Engineer: The target is a DUF2808 domain-containing protein from Cyanophyceae: MPPLLTAILLAGIAAPAHSYELQLKNPEFHYFNAQGSHEVTTNIPLCKGDSYGWLIQLENPPSQLTWREEFRPSGERYEKVTNGIAARWNNSSWSGPSITTVQTVAPDDGWLSYIRPINPNMSPGFYRIDVYVGESVAHFRIELLSCG

The starting nanobody, numbered sequentially, is: QVQLVESGGGLVQAGDSLRLSCAASGRTSSIVATAWFRQAPGKEREFVAAIFKHFNRPYYADSVRGRFTISKDNAKNTVNLRMNSLKSEDTAIYYCAANVDRMSGDDQGESAYDYWGQGTQVTVSS

This is the structural model for those sequences.
Amino acid sequence: MPPLLTAILLAGIAAPAHSYELQLKNPEFHYFNAQGSHEVTTNIPLCKGDSYGWLIQLENPPSQLTWREEFRPSGERYEKVTNGIAARWNNSSWSGPSITTVQTVAPDDGWLSYIRPINPNMSPGFYRIDVYVGESVAHFRIELLSCG
Amino acid sequence: QVQLVESGGGLVQAGDSLRLSCAASGRTSSIVATAWFRQAPGKEREFVAAIFKHFNRPYYADSVRGRFTISKDNAKNTVNLRMNSLKSEDTAIYYCAANVDRMSGDDQGESAYDYWGQGTQVTVSS
Repeated sequence: MPPLLTAILLAGIAAPAHSYELQLKNPEFHYFNAQGSHEVTTNIPLCKGDSYGWLIQLENPPSQLTWREEFRPSGERYEKVTNGIAARWNNSSWSGPSITTVQTVAPDDGWLSYIRPINPNMSPGFYRIDVYVGESVAHFRIELLSCG
Repeated sequence: QVQLVESGGGLVQAGDSLRLSCAASGRTSSIVATAWFRQAPGKEREFVAAIFKHFNRPYYADSVRGRFTISKDNAKNTVNLRMNSLKSEDTAIYYCAANVDRMSGDDQGESAYDYWGQGTQVTVSS
């Protein structure tokens, strides 16, 4: 029994009903070409001007919620992430090899999404992105590739 | 199948604003991407802006970023292009285009779009 679900529910938090009612489904990862096309993929070329990000559907979404993204190198092929991150976007911060982003949003018809521009100075390699919505989490494993 | 009809084109002065609309009909729930392209006389058709289903961050060509805004109105099944600070080089026929399938990494630019409108002329005089 996850104590977090029970404890949060019993605490009567006035914010949305937390994680025990938030079912994450249909997670997808996308790459966006600056020429107007996109691809559902976890293989992301580090081409300046392009973007990438995730899309997650919520079952029974609240009117407003906070999600947290942890973006870090894979344990098997670690590379320094912050050397390639030139700009802070929105509520992102750096802590060791991990980049944390936090946003409070109203879901778009039950969907959450987040897109970031390519930073071509990031090291190619394997990365993990974990998206927490309450006690629920979606996991993405991606590969950043040299442009070309 | 999907039908697209553009409207809002016309003759304006440099520095003016203009709003284009793209009304979609048919199986509009299957649209996964809507974009604007433009073609100036003697030039190839070029990408202007795109919006993707369920994503709230549109894409813009460098030449229009900061001046143009693409947005969608799901209730009216329309995608709009607000064009501010128009320049003579924005003169072109503007086309609305839609894709109803997932795009592959091999599809680039206009080849990624299945349905096209007839176009609407925008002329910016100095």

Analyst: Every structure and binding outcome here is computed, and none is measured.

Engineer: The first candidate makes Q108R in CDR3, where the binder's Gln108 only grazes target Ser37. Is that a gain or a loss for binding?

Analyst: A predicted gain, so it becomes the baseline. The pose shifts, and Arg108 hydrogen-bonds to the backbone of target Gln35 and rests against Gly36. The longer side chain may help it reach that loop.

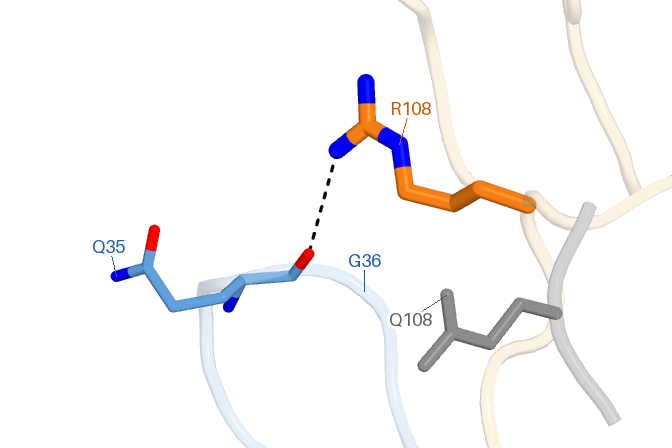
Q108R near target Gln35 and Gly36, with the old binder overlaid on the new pose (old side chain gray, new orange, target residues blue). Here and below, any dashes link polar atoms that lie close in one sampled model; the text goes by what most predictions agree on, which may be fewer bonds.

Engineer: In CDR3, Met103 and Asp107 both touch target His38, and Asp107 also hydrogen-bonds to it and pairs backbones with Gly36. What's the effect of M103F with D107Y?

Analyst: Negative, as modelled, so the baseline stays. Phe103 still touches His38, while Tyr107 keeps the backbone pairing but leaves that histidine. The lost bond may matter, though either edit could be responsible.

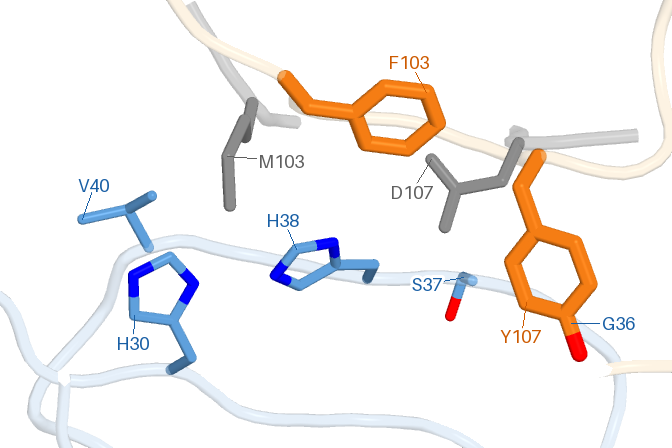
D107Y and M103F near target Gly36, His38 and Val40.

Engineer: Next come F55R and R57E in CDR2, plus D107E. Phe55 lies against target His30, Phe32, Trp54, Leu55 and Ser113, Arg57 against Phe32 and Ile115, and Asp107 bonds to Gly36 and His38. Enhancing, neutral or detrimental?

Analyst: Predicted to be strongly detrimental, and dropped. No reliable pose emerges. Putting charge on a largely hydrophobic patch is a plausible cause, but the edits aren't separated.

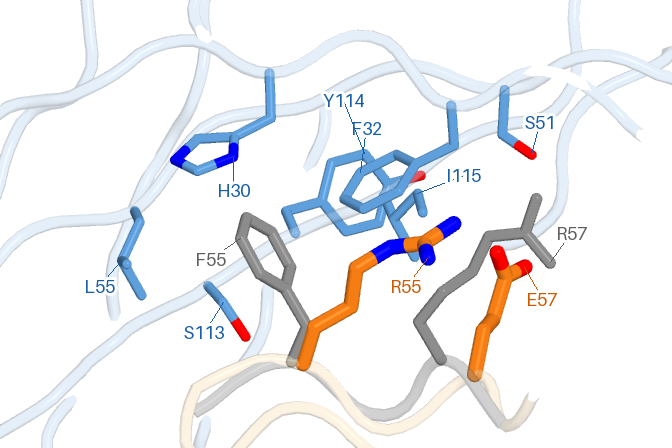
F55R and R57E overlaid on the earlier pose, near target Phe32, Leu55 and Ile115.

Engineer: What do H54L, D106N and D107V do to binding? In CDR2, His54 touches target Leu55 and bonds to Trp111 and, through its backbone, Ser113. Asp106 skims target Gly36 and Ser37, and Asp107 holds Gly36 and His38.

Analyst: They strengthen predicted binding, and all three enter the baseline. Leu54 touches target Leu55 and Trp111 and keeps the Ser113 bond. Asn106 bonds to the Gln35 backbone, and both it and Val107 lie against Gly36. Removing two negative charges may help, but no single edit can take the credit.

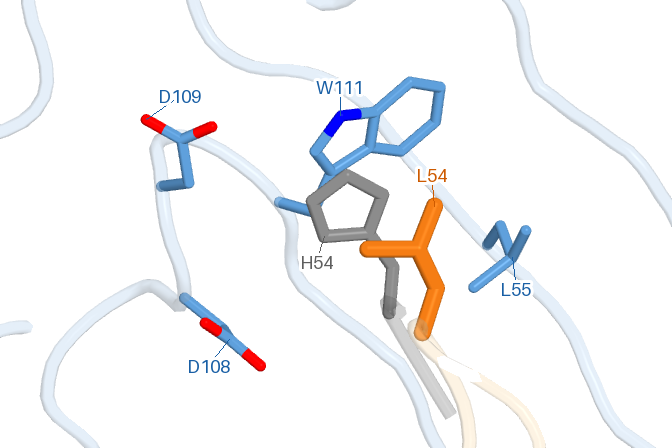
H54L near target Leu55, Asp108 and Trp111.

Engineer: Val107 pairs backbones with target Gly36 and nestles against it. Is V107M a gain or a loss?

Analyst: A predicted loss, so valine stays. Met107 keeps the backbone bond without the packing, and binder Asn106 loses its hold on Gln35 and Gly36. A longer side chain may fit this turn less well.

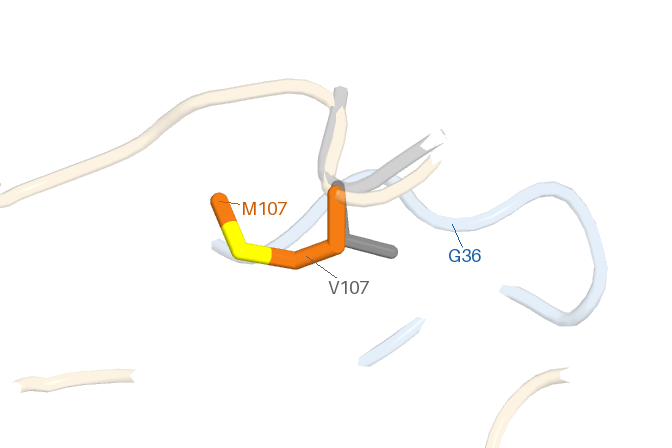
V107M beside target Gly36.

Engineer: Leu54 sits on target Leu55 and Trp111, with a backbone bond to Ser113. What's the effect of L54T?

Analyst: Sharply negative in the prediction, and not kept. There is no dependable pose to inspect. Threonine is shorter, polar and branched near the backbone, so it may cover those residues poorly.

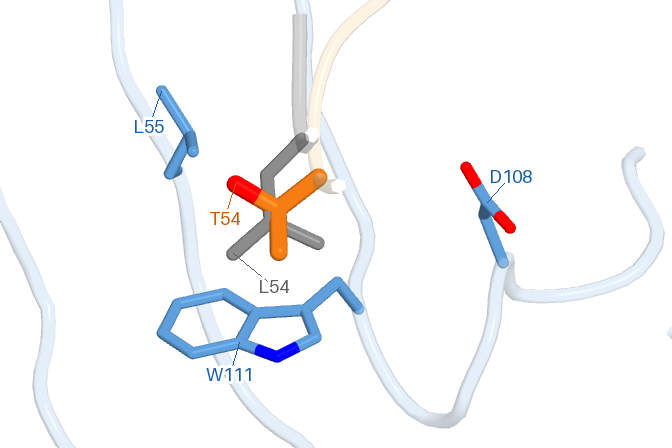
L54T near target Leu55, Asp108 and Trp111.

Engineer: How would you classify L54V, F55Y and Y59L together? Leu54 covers target Leu55 and Trp111, and Phe55 the patch around target Phe32 and Trp54. Tyr59, also in CDR2, bonds to the target's Asn33 backbone and touches Ala34 and Gly36.

Analyst: Highly detrimental to computed affinity, so the baseline stands. In a shifted pose, Val54 loses Trp111 and Ser113, Tyr55 bonds to target Ser51 but leaves much of its patch, and Leu59 retains only Gly36. The damage may be shared among them.

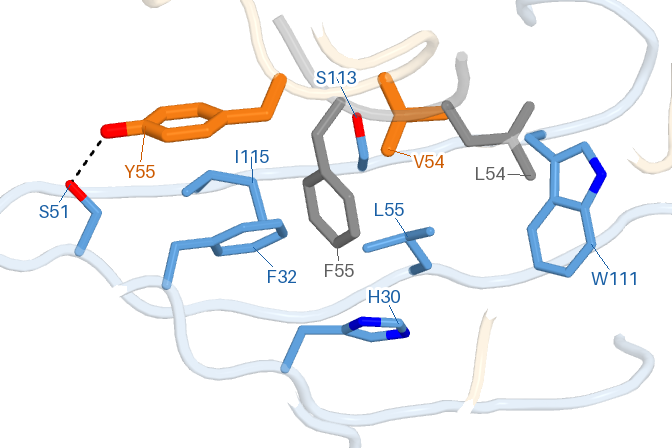
F55Y and L54V near target Phe32, Ser51, Leu55 and Trp111.

Engineer: Met103 now just brushes target His38, while Arg108 bonds to the backbones of Ala34 and Gln35. What do M103N and R108Q do?

Analyst: Nothing notable; predicted binding holds steady, and the baseline is unchanged. Asn103 stays marginal, and Gln108 keeps the Gln35 bond. In this background glutamine reaches the loop too, suggesting that the bond matters more than the charge.

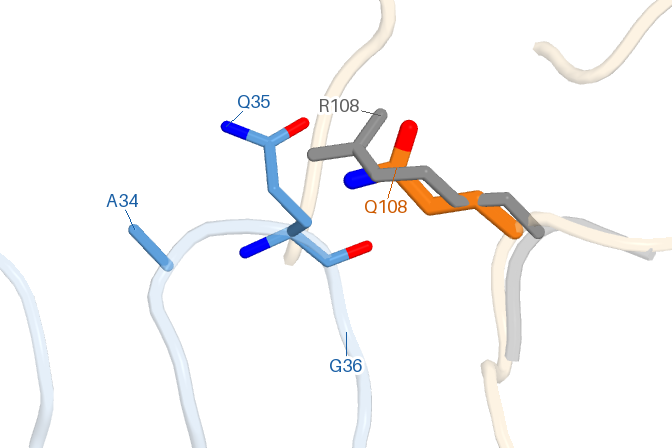
R108Q beside target Ala34, Gln35 and Gly36.

Engineer: Asn106 bonds to the target's Gln35 backbone and touches Gly36. Is N106S a gain or a loss?

Analyst: A loss, by the prediction, so asparagine remains. Ser106 makes the same bond but no longer leans on Gly36, probably because it is too small.

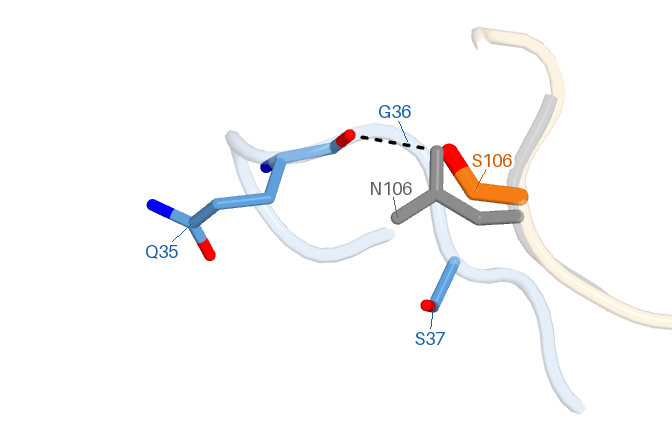
N106S beside target Gln35, Gly36 and Ser37.

Engineer: What's the effect of R57G, Y59M and R108L? Arg57 touches target Phe32 and Ile115, while Tyr59 and Arg108 bond to the target backbone from Asn33 to Gln35.

Analyst: Very negative, as computed, and discarded. No trustworthy pose results. Methionine and leucine side chains cannot replace those bonds, and glycine may loosen CDR2, but their individual costs are unknown.

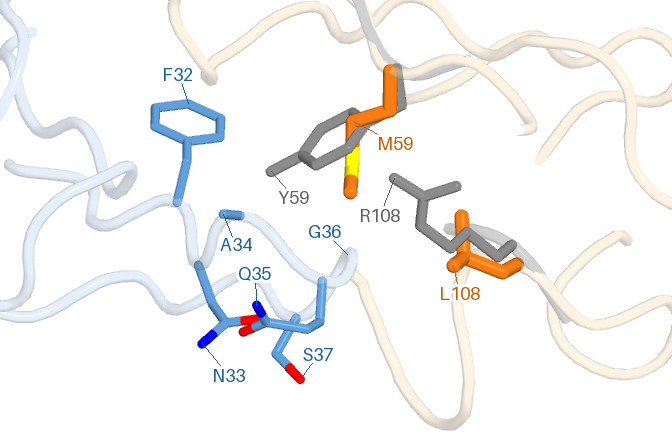
Y59M and R108L overlaid on the earlier pose, along target Phe32 to Ser37.

Engineer: Take L54V alone, replacing the leucine on target Leu55 and Trp111. Enhancing, neutral or detrimental?

Analyst: Severely detrimental in the model, so leucine stays. The binder again lacks a convincing pose. Since valine fares like threonine, polarity alone can't be the explanation; short reach or branching near the backbone seems likelier.

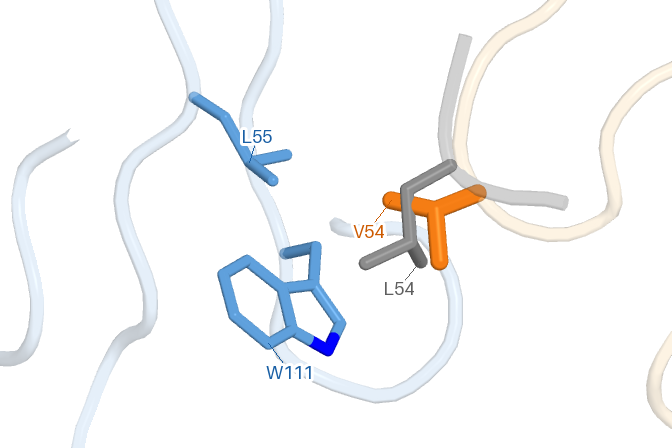
L54V near target Leu55 and Trp111.

Engineer: Phe55 spans target His30, Phe32, Gly53, Trp54, Leu55, Ser113 and Ile115. What does F55L do?

Analyst: Modelled binding holds about steady, and the baseline keeps phenylalanine. The pose shifts, placing the leucine on target Phe32, Ser51 and Ile115. Binder Leu54 loses Trp111 and Ser113, but new contacts, including a salt bridge from binder Lys53 to target Asp108, may compensate.

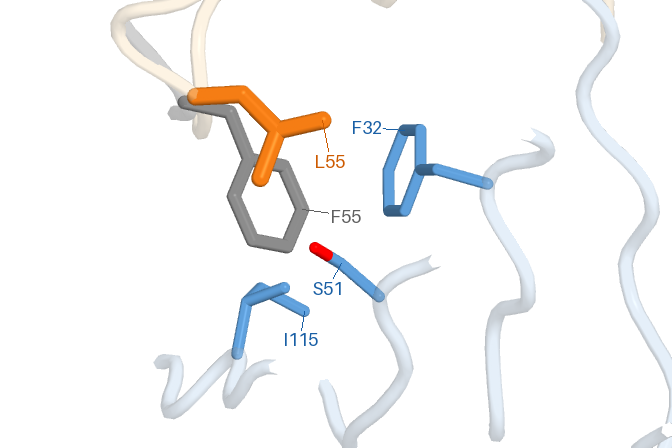
F55L near target Phe32, Ser51 and Ile115, with the old binder overlaid on the new pose.

Engineer: L54H restores the starting residue where leucine meets target Leu55, Trp111 and Ser113. A gain or a loss?

Analyst: A predicted gain, and the new baseline. His54 makes the same contacts, so they don't explain the difference. This suggests the earlier three-edit gain came from its CDR3 changes.

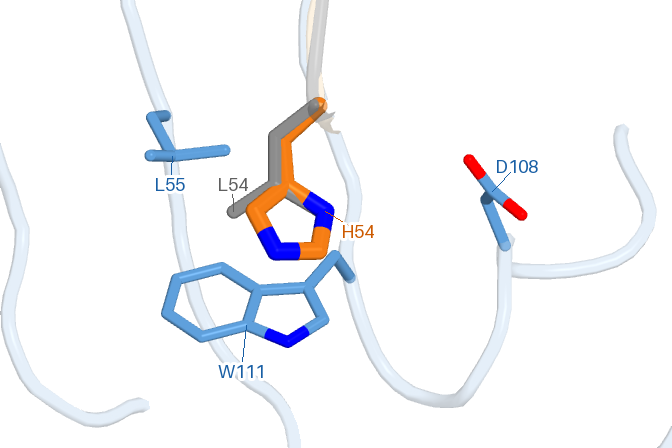
L54H near target Leu55, Asp108 and Trp111.

Engineer: What's the effect of V32F with H54L? Val32 in CDR1 has no consistent target contact, and His54 meets target Leu55, Trp111 and Ser113.

Analyst: Positive, as predicted, and both edits join the baseline. Binder Phe32 reaches target His30 and His38, Leu54 adds target Asp108, and binder Arg102 forms a salt bridge with Glu28. Only V32F separates this candidate from the earlier Leu54 baseline, so it earns the credit, probably by filling space that valine leaves empty.

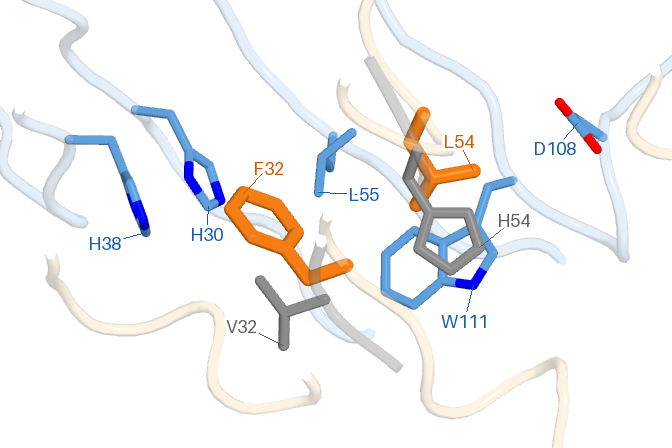
H54L and V32F near target His30, His38, Leu55 and Trp111.

Engineer: How would you classify F32I, L54P and S104G? Binder Phe32 touches target His30 and His38, Leu54 meets Leu55, Asp108, Trp111 and Ser113, and Ser104 in CDR3 touches target Glu39.

Analyst: Strongly detrimental to expected affinity, and not carried forward. No credible pose appears. Isoleucine removes the ring, proline may distort CDR2, and glycine may loosen CDR3; any could contribute.

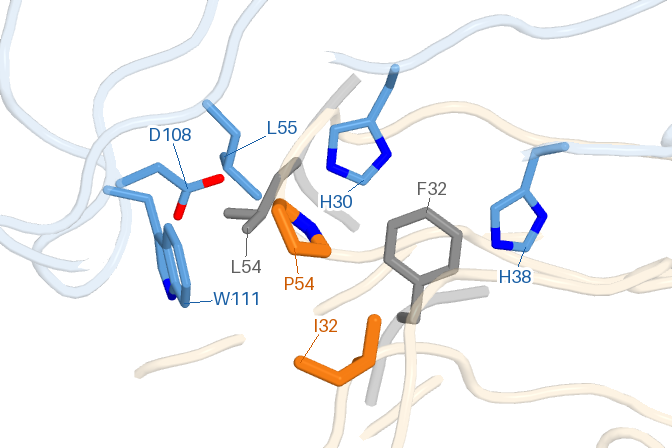
L54P and F32I near target His30, His38, Leu55 and Trp111.

Engineer: Which design is best overall?

Analyst: The one carrying V32F, H54L, D106N, D107V and Q108R, predicted to bind far better than the start, with a confidently modelled interface: QVQLVESGGGLVQAGDSLRLSCAASGRTSSIFATAWFRQAPGKEREFVAAIFKLFNRPYYADSVRGRFTISKDNAKNTVNLRMNSLKSEDTAIYYCAANVDRMSGNVRGESAYDYWGQGTQVTVSS

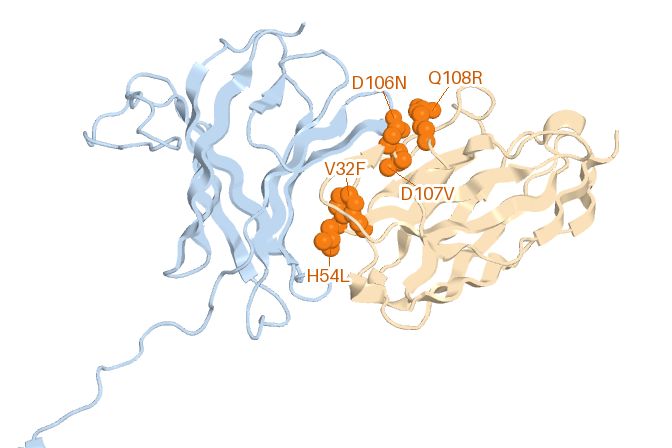
The final complex, with the target pale blue, the binder pale orange and side chains that differ from the start as orange spheres.

Engineer: What does this target want from a binder?

Analyst: The predictions favor covering its strands with aromatic or sizeable nonpolar side chains. That means phenylalanine at binder position 32 against target His30 and His38, and phenylalanine or leucine at 55 against target Phe32 and Ile115. Position 54, over target Leu55 and Trp111, takes histidine or leucine, with histidine ahead in the only direct comparison.

They also favor hydrogen bonds to the target's backbone. Binder Tyr59 reaches Asn33, arginine or glutamine at 108 reaches Gln35, and the CDR3 backbone at 103, 105 and 107 pairs with Val40, His38 and Gly36. Binder Asn106 and Val107 fit against that glycine, while Arg57 covers target Ile115 and Arg102 pairs with Glu28.

They disfavor valine or threonine at 54, serine at 106 and methionine at 107. Less certainly, because the edits come in groups, they argue against proline at 54, charge at 55, and giving up Arg57 or Tyr59.